Researcher: The target is bacterial phosphoglycerate mutase.

Target sequence: MAAMRRLILLRHAKSAWPANTADRDRPLATRGHEAAPVMGRYLAEELLLPDLVLISPAKRTAETWELVKPMLPEKPPTHFEPRIYEARPERLLNVVQETEPEVRTLLMIGHNPGFEELAAKLVGHGDRYAAARMAQKYPTCGLAVIDFSIEDWRDLAPRSGRLDRFVTPASLGEGPDE

Starting minibinder sequence: QSIDSPEAQQEFERNARQAVQDADDDPVADILEFLEGAAKTYGMTPEQRERMAELVFGFLEEYLARHQ

Computed backbone of the complex, before any changes:
């Protein structure tokens, strides 16, 4: 078995801004409810199937998962991880590095700017077109797949990741073969 | 809580920056939705709404300049 670890970063779907609502409790917008299932179907079709899902406890990240989860062939172990909420990339890196070695594919559902900054710190090579698109904008429902040739998440280092792909609802609607 | 309190101002600015980052096809529409919710949350006067709108569109301009 190849020594590979896969990190999948999914930014929550588009959220609403209702009055008198704490940030943690903001729900998804209609466009977010429409986009999240598209990303779930993509994960299933591409066999991007996590062994563990860590989710920020915010309502918008939880709702994103509830819309993605039904699309997967099996329901992976899932935990709310408070350290993801509004986290700086250094804290996110610690969460990833603390992941149990039995986890081969980790899905995290969280927020910018932490996710876009974490991805930028970790990617050192891979699909240059995907990297350029990600650097330009990491939108809601943006999905980054980063592969590492490591045996333990503790060994994860900056610039050591290969960006396998960066996918958004827009890129799926436009078709990657254009 | 009034938008003029330091705590409200800080929270508003944090959320405004998130709203700018979340914007996609129509950032103006997204920002106006954010401002409408915030105006109700803080009970903003028309003058306060104008000031806060100028601040948020300033954040958008700043964001776009970084991501060109």
């Amino acid at each position: 078995m190849a020594a590979m670890r896969r990190l999948i970063l999914l930014r929550h779907a588009k959220s609403a801004w209702p009055a008198n609502t704490a940030d943690r409790d903001r729900p998804l917008a209609t466009r977010g409810h429409e986009a999240a299932p598209v990303m779930g179907r993509y994960l299933a079709e591409e066999l991007l199937l996590p062994d563990l899902v860590l989710i920020s406890p915010a309502k918008r990240t939880a709702e994103t998962w509830e819309l993605v989860k039904p699309m997967l062939p099996e329901k992976p172990p899932t935990h709310f991880e408070p350290r993801i909420y509004e986290a700086r990339p250094e804290r996110l890196l610690n969460v990833v590095q603390e992941t149990e070695p039995e986890v081969r594919t980790l899905l995290m559902i969280g927020h910018n700017p932490g996710f876009e900054e974490l991805a930028a710190k970790l990617v050192g090579h891979g699909d240059r077109y995907a990297a350029a698109r990600m650097a330009q904008k990491y939108p809601t429902c943006g999905l980054a797949v980063i592969d590492f040739s490591i045996e333990d998440w503790r060994d994860l280092a900056p610039r050591s990741g290969r960006l396998d792909r960066f996918v958004t609802p827009a890129s799926l609607g436009e078709g990657p073969d254009e | 809580q009034s938008i003029d309190s330091p705590e409200a101002q800080q929270e508003f600015e944090r959320n405004a920056r998130q709203a700018v980052q979340d914007a996609d096809d129509d950032p103006v529409a997204d920002i106006l939705e954010f401002l409408e919710g915030a105006a109700k949350t803080y009970g903003m006067t028309p003058e306060q709404r104008e000031r806060m709108a100028e601040l948020v569109f300033g954040f958008l301009e700043e964001y776009l300049a970084r991501h060109q």

Modeller: All structures and changes in binding here are predictions, not measurements.

Researcher: What does the binder mutation Q21T do?

Modeller: Predicted binding is about the same, so the starting design remains the current lead. In helix 1, Q21 makes a backbone hydrogen bond with target R11 and rests against target P113. Threonine only grazes R11, suggesting that glutamine's contacts contribute little.

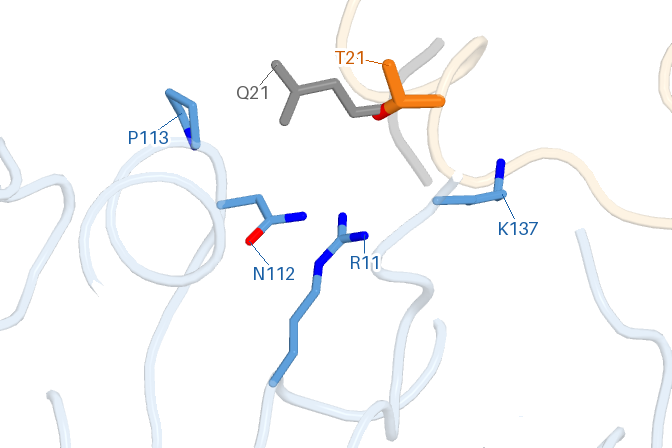
Binder Q21T near target R11, N112, P113 and K137, with the old side chain gray, the new one orange and target residues blue. Each close-up shows one of several predicted models, with close polar atoms joined by dashes; some don't hold up in repeat predictions, and the text doesn't count them.

Researcher: What about Q18Y, in the same helix?

Modeller: It is predicted to bind about as tightly, and Q18 stays. Either side chain lies against target W17. A salt bridge appears between binder R14 and target E86, without evident benefit.

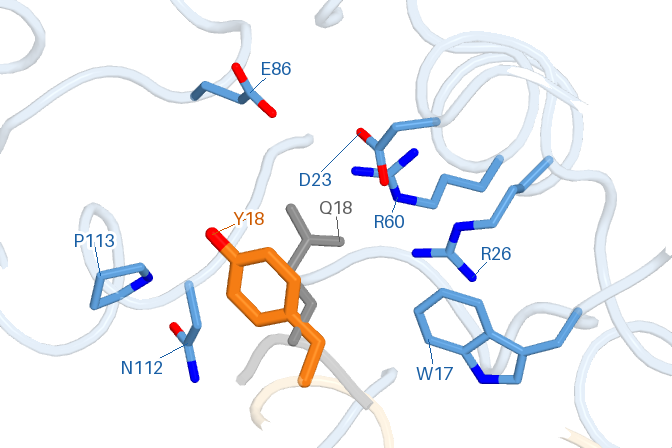
Q18Y with target residues including W17, R26 and E86.

Researcher: And Q21D?

Modeller: This design is predicted to bind more tightly and becomes the current lead. Aspartate trades glutamine's contacts for a salt bridge with target R11 and a backbone hydrogen bond with target K137, though it sits near the target's negatively charged E116. Binder Y63 gains a hydrogen bond to K137, while binder T41 stops packing against target N20. The gain may reflect this wider adjustment as much as the new charge.

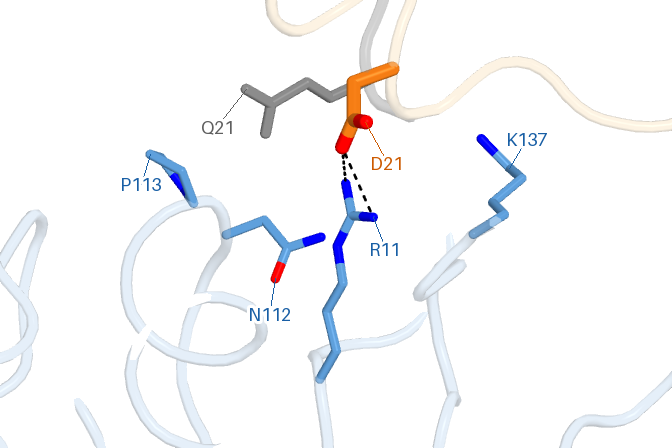
Q21D beside target R11, N112, P113 and K137.

Researcher: How does D21N+G37A fare?

Modeller: It is predicted to bind more weakly and is dropped. Asparagine replaces the salt bridge with hydrogen bonds to target R11 and N112. In helix 2, alanine presses against target W17 and A19, which glycine only brushes. Either mutation could be responsible.

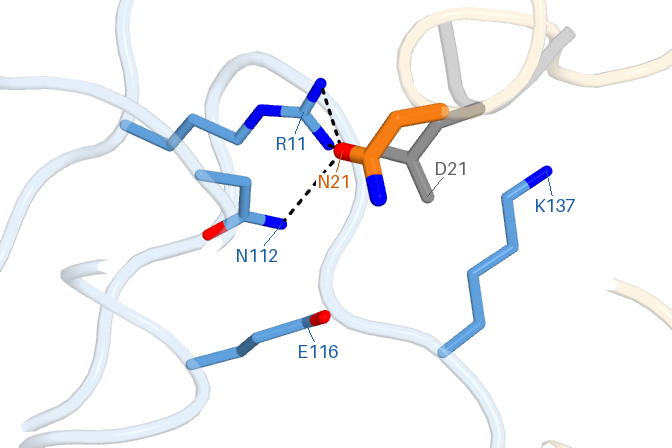
D21N among target R11, N112, E116 and K137.

Researcher: What happens with D25G+K40I?

Modeller: The pair is predicted to bind more tightly, and both mutations join the current lead. Loop residue D25 has no lasting target contact, whereas G25 hydrogen-bonds to target D177, backbone to backbone. Binder D24 also settles against target P176. In helix 2, isoleucine touches target A19 as lysine does. Glycine's flexibility and lack of charge may help the loop approach the acidic D177, but the mutations' effects cannot be separated.

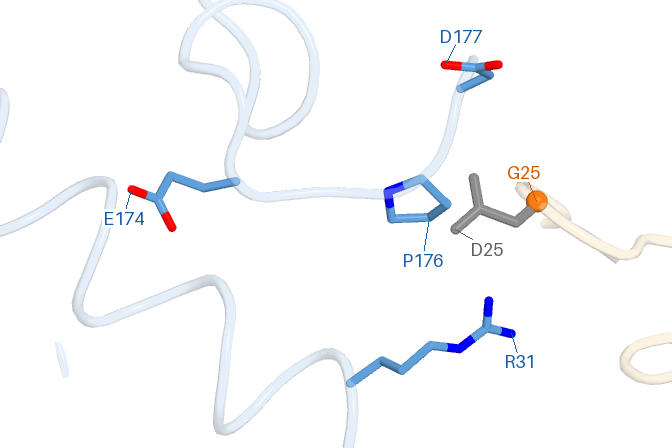
D25G with target R31, E174, P176 and D177.

Researcher: What does A19Q do in the binder's first helix?

Modeller: That design is predicted to bind far more weakly, so alanine stays. Binder A19 sits against target W17, and glutamine may be too large for that space. This is uncertain, because the mutant has no reliably predicted placement on the target.

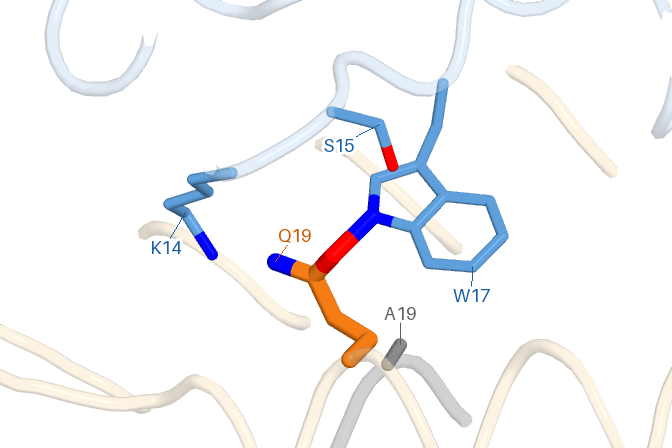
Binder A19Q near target K14, S15 and W17.

Researcher: And D24N+Y63M?

Modeller: Predicted binding hardly changes, and neither is kept. D24 forms salt bridges with target K14 and R31 and touches target P176, while asparagine offers only a hydrogen bond to R31. In helix 3, methionine loses tyrosine's hydrogen bond to target K137. The contacts don't explain why these losses are tolerated.

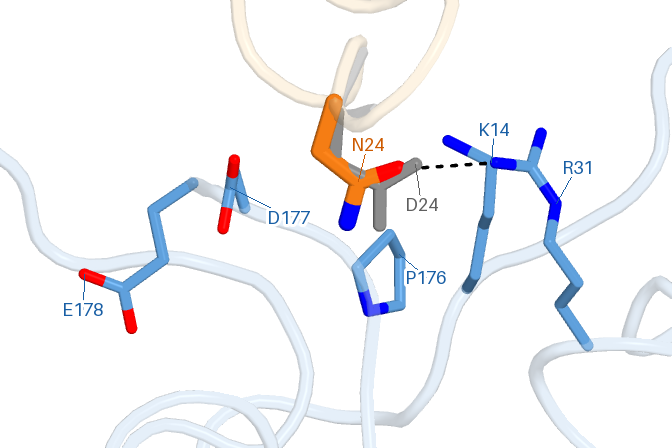
D24N with target K14, R31, P176, D177 and E178.

Researcher: How about D30E, in helix 2?

Modeller: With glutamate, the design is predicted to bind more weakly and is set aside. Both acids form salt bridges with target K14 and R31, so charge doesn't explain it. Glutamate's extra methylene may make the fit less comfortable.

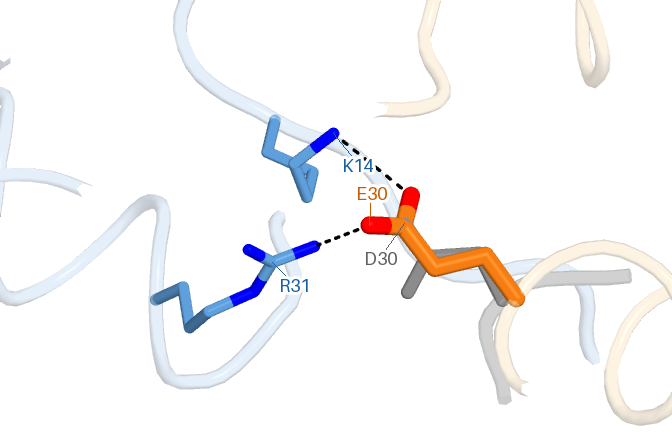
D30E beside target K14 and R31.

Researcher: And D30T at that position?

Modeller: It is predicted to bind about as well as the current lead, which stands. Threonine exchanges the salt bridges for a hydrogen bond to target K14. Binder D22 and D24 also lose their salt bridges, gaining hydrogen bonds to target S15 and T140, respectively. These may compensate, and a short side chain seems more important than charge at position 30.

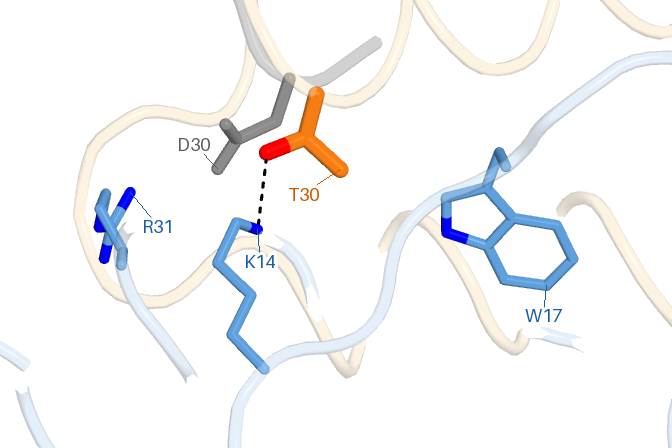
D30T near target K14, W17 and R31.

Researcher: What does T41M do?

Modeller: It is predicted to bind much more weakly, so T41 stays. This helix 2 threonine hydrogen-bonds to the backbone of target N20, whereas methionine merely leans against that residue. Losing the hydroxyl, adding bulk, or both could account for the drop.

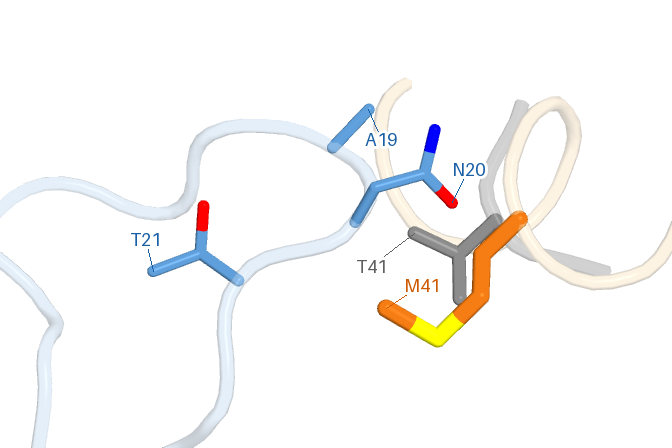
T41M with target A19, N20 and T21.

Researcher: How does D24F+I40V compare?

Modeller: The combination is predicted to bind more weakly and is discarded. Phenylalanine lies against target K14, P176 and E178 but gives up aspartate's salt bridges. Valine preserves isoleucine's contact with target A19. A nonpolar ring plausibly suits the loop's charged surroundings less than aspartate or asparagine does, though valine may also contribute.

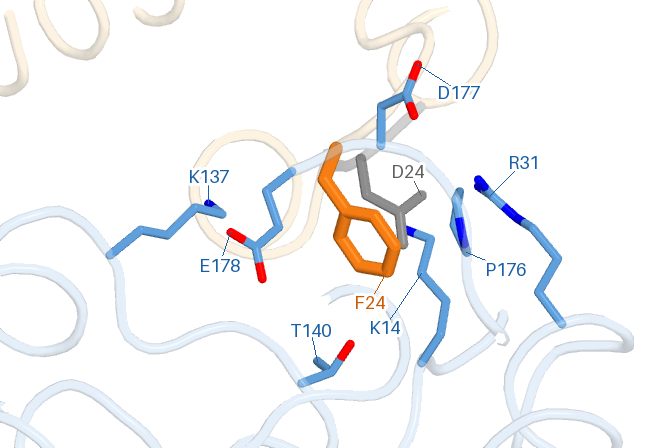
D24F among target residues including K14, R31, P176 and E178.

Researcher: What about D21Q, restoring the starting residue?

Modeller: Little change in binding is predicted, and D21 is retained. Glutamine keeps the backbone hydrogen bond with target K137, losing both the salt bridge to target R11 and the likely repulsion from target E116. Binder Y63 loses its bond to K137, while binder D24 gains a backbone hydrogen bond with target R31. Aspartate's earlier advantage apparently depends on the rest of the binder.

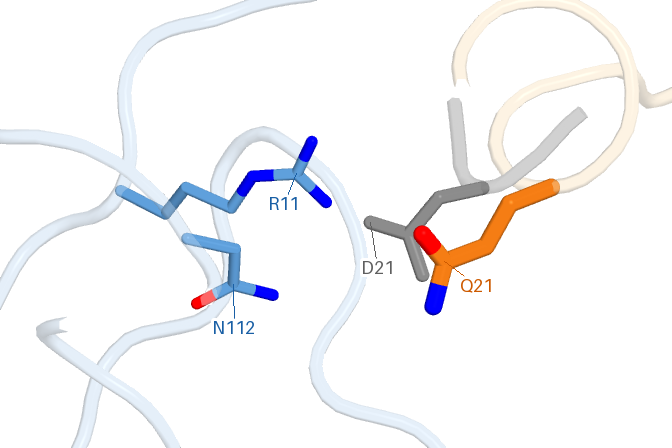
D21Q beside target R11 and N112.

Researcher: And N15L+G37A?

Modeller: This pair is predicted to bind about equally well and isn't carried forward. In helix 1, leucine keeps asparagine's contact with target W17 and also reaches target D23. Alanine again fits against target W17 and A19. Binder R14 gains a salt bridge with target E86, and binder H67 a backbone hydrogen bond with target Q136. Added contacts need not mean tighter predicted binding.

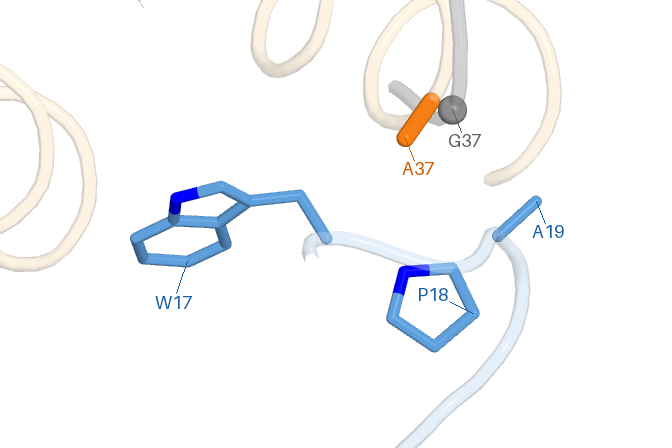
G37A near target W17, P18 and A19.

Researcher: What happens with D22Y?

Modeller: The design is predicted to bind far more weakly, so D22 remains. This helix 1 aspartate has a salt bridge with target R11 and a backbone hydrogen bond with target K14. Tyrosine keeps the latter, touches target R11, H12, W17 and T140, and hydrogen-bonds to target S15 and R26. However, the salt bridge disappears, and binder D24 loses its bridge to target R31 and its packing with target P176. The bulky ring may unsettle the neighbouring loop.

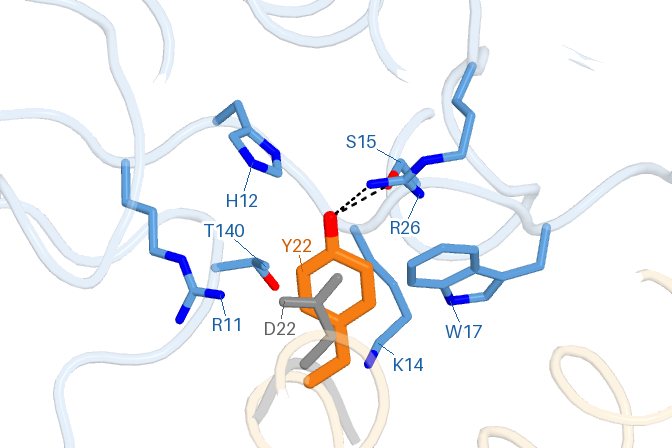
D22Y among target R11, H12, K14, S15, W17, R26 and T140.

Researcher: How about Y63E?

Modeller: Predicted binding is essentially unchanged, and Y63 stays. Tyrosine hydrogen-bonds to target K137, which glutamate scarcely reaches despite its complementary charge. Binder H67 now nestles against target Q136 and K137, perhaps compensating.

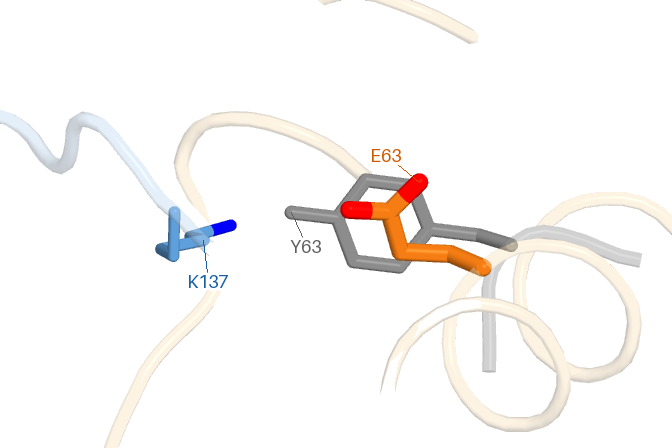
Y63E beside target K137.

Researcher: What does D21N+G37A do on the current lead?

Modeller: Here it is predicted to bind much more weakly and is again dropped. Asparagine loses the salt bridge to target R11 and the backbone bond with target K137, only skimming target R11 and N112. Alanine meets target P18 and A19. Since G37A is tolerated alongside N15L, D21N is the likelier cause, but it is never isolated. Lost charge alone seems insufficient, as glutamine is tolerated here.

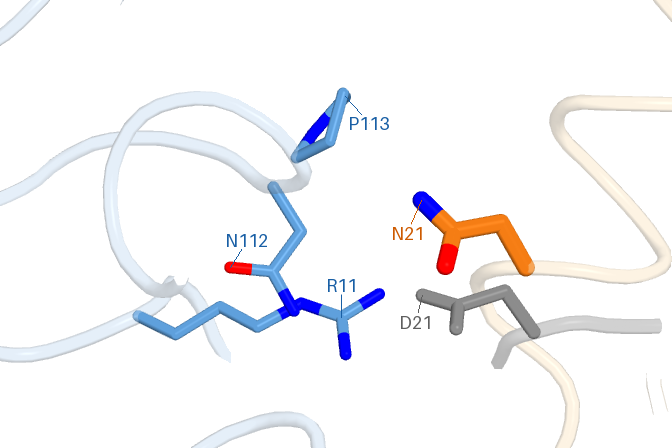
D21N with target R11, N112 and P113.

Researcher: And H67R, in helix 3?

Modeller: With arginine, the design is predicted to bind more tightly and becomes the current lead. Histidine makes only glancing contact with target Q136. Arginine forms backbone-mediated hydrogen bonds with Q136 and a salt bridge with target E116, probably helped by its reach and positive charge.

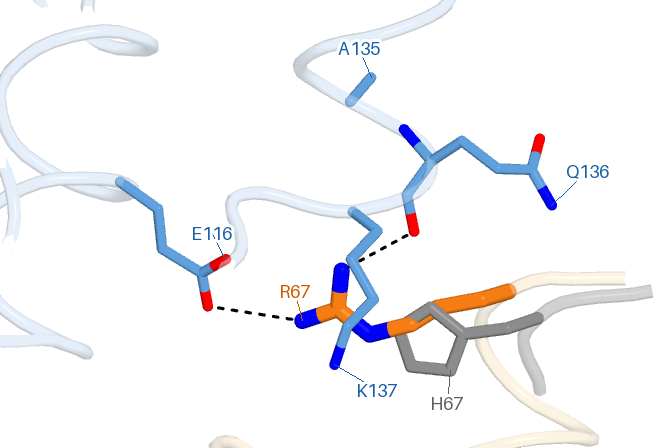
H67R near target E116, A135, Q136 and K137.

Researcher: Which design is best overall?

Modeller: The one carrying Q21D+D25G+K40I+H67R. It is predicted to bind far more tightly than the starting design, with a confidently modelled interface.

Its sequence is: QSIDSPEAQQEFERNARQAVDDADGDPVADILEFLEGAAITYGMTPEQRERMAELVFGFLEEYLARRQ

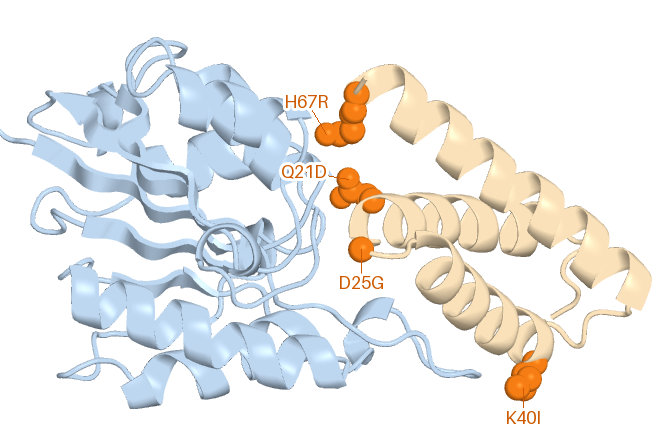
The final complex, with the target pale blue, the binder pale orange and side chains that differ from the start as orange spheres.

Researcher: What does this target want from a binder?

Modeller: The predictions favor compact acidic or polar side chains facing target R11, K14 and R31. The best design has aspartate at binder positions 21, 22, 24 and 30, although 21, 24 and 30 each tolerate certain neutral polar replacements. Around target W17, binder N15, Q18, A19 and F34 provide packing, with position 19 apparently best kept small.

The predictions also favor binder T41 bonding to the backbone of target N20, binder R67 reaching target E116 and Q136, and binder G25 together with I40. They argue against bulky replacements at binder positions 19, 22 and 41, the longer glutamate at 30, and the combinations D21N+G37A and D24F+I40V.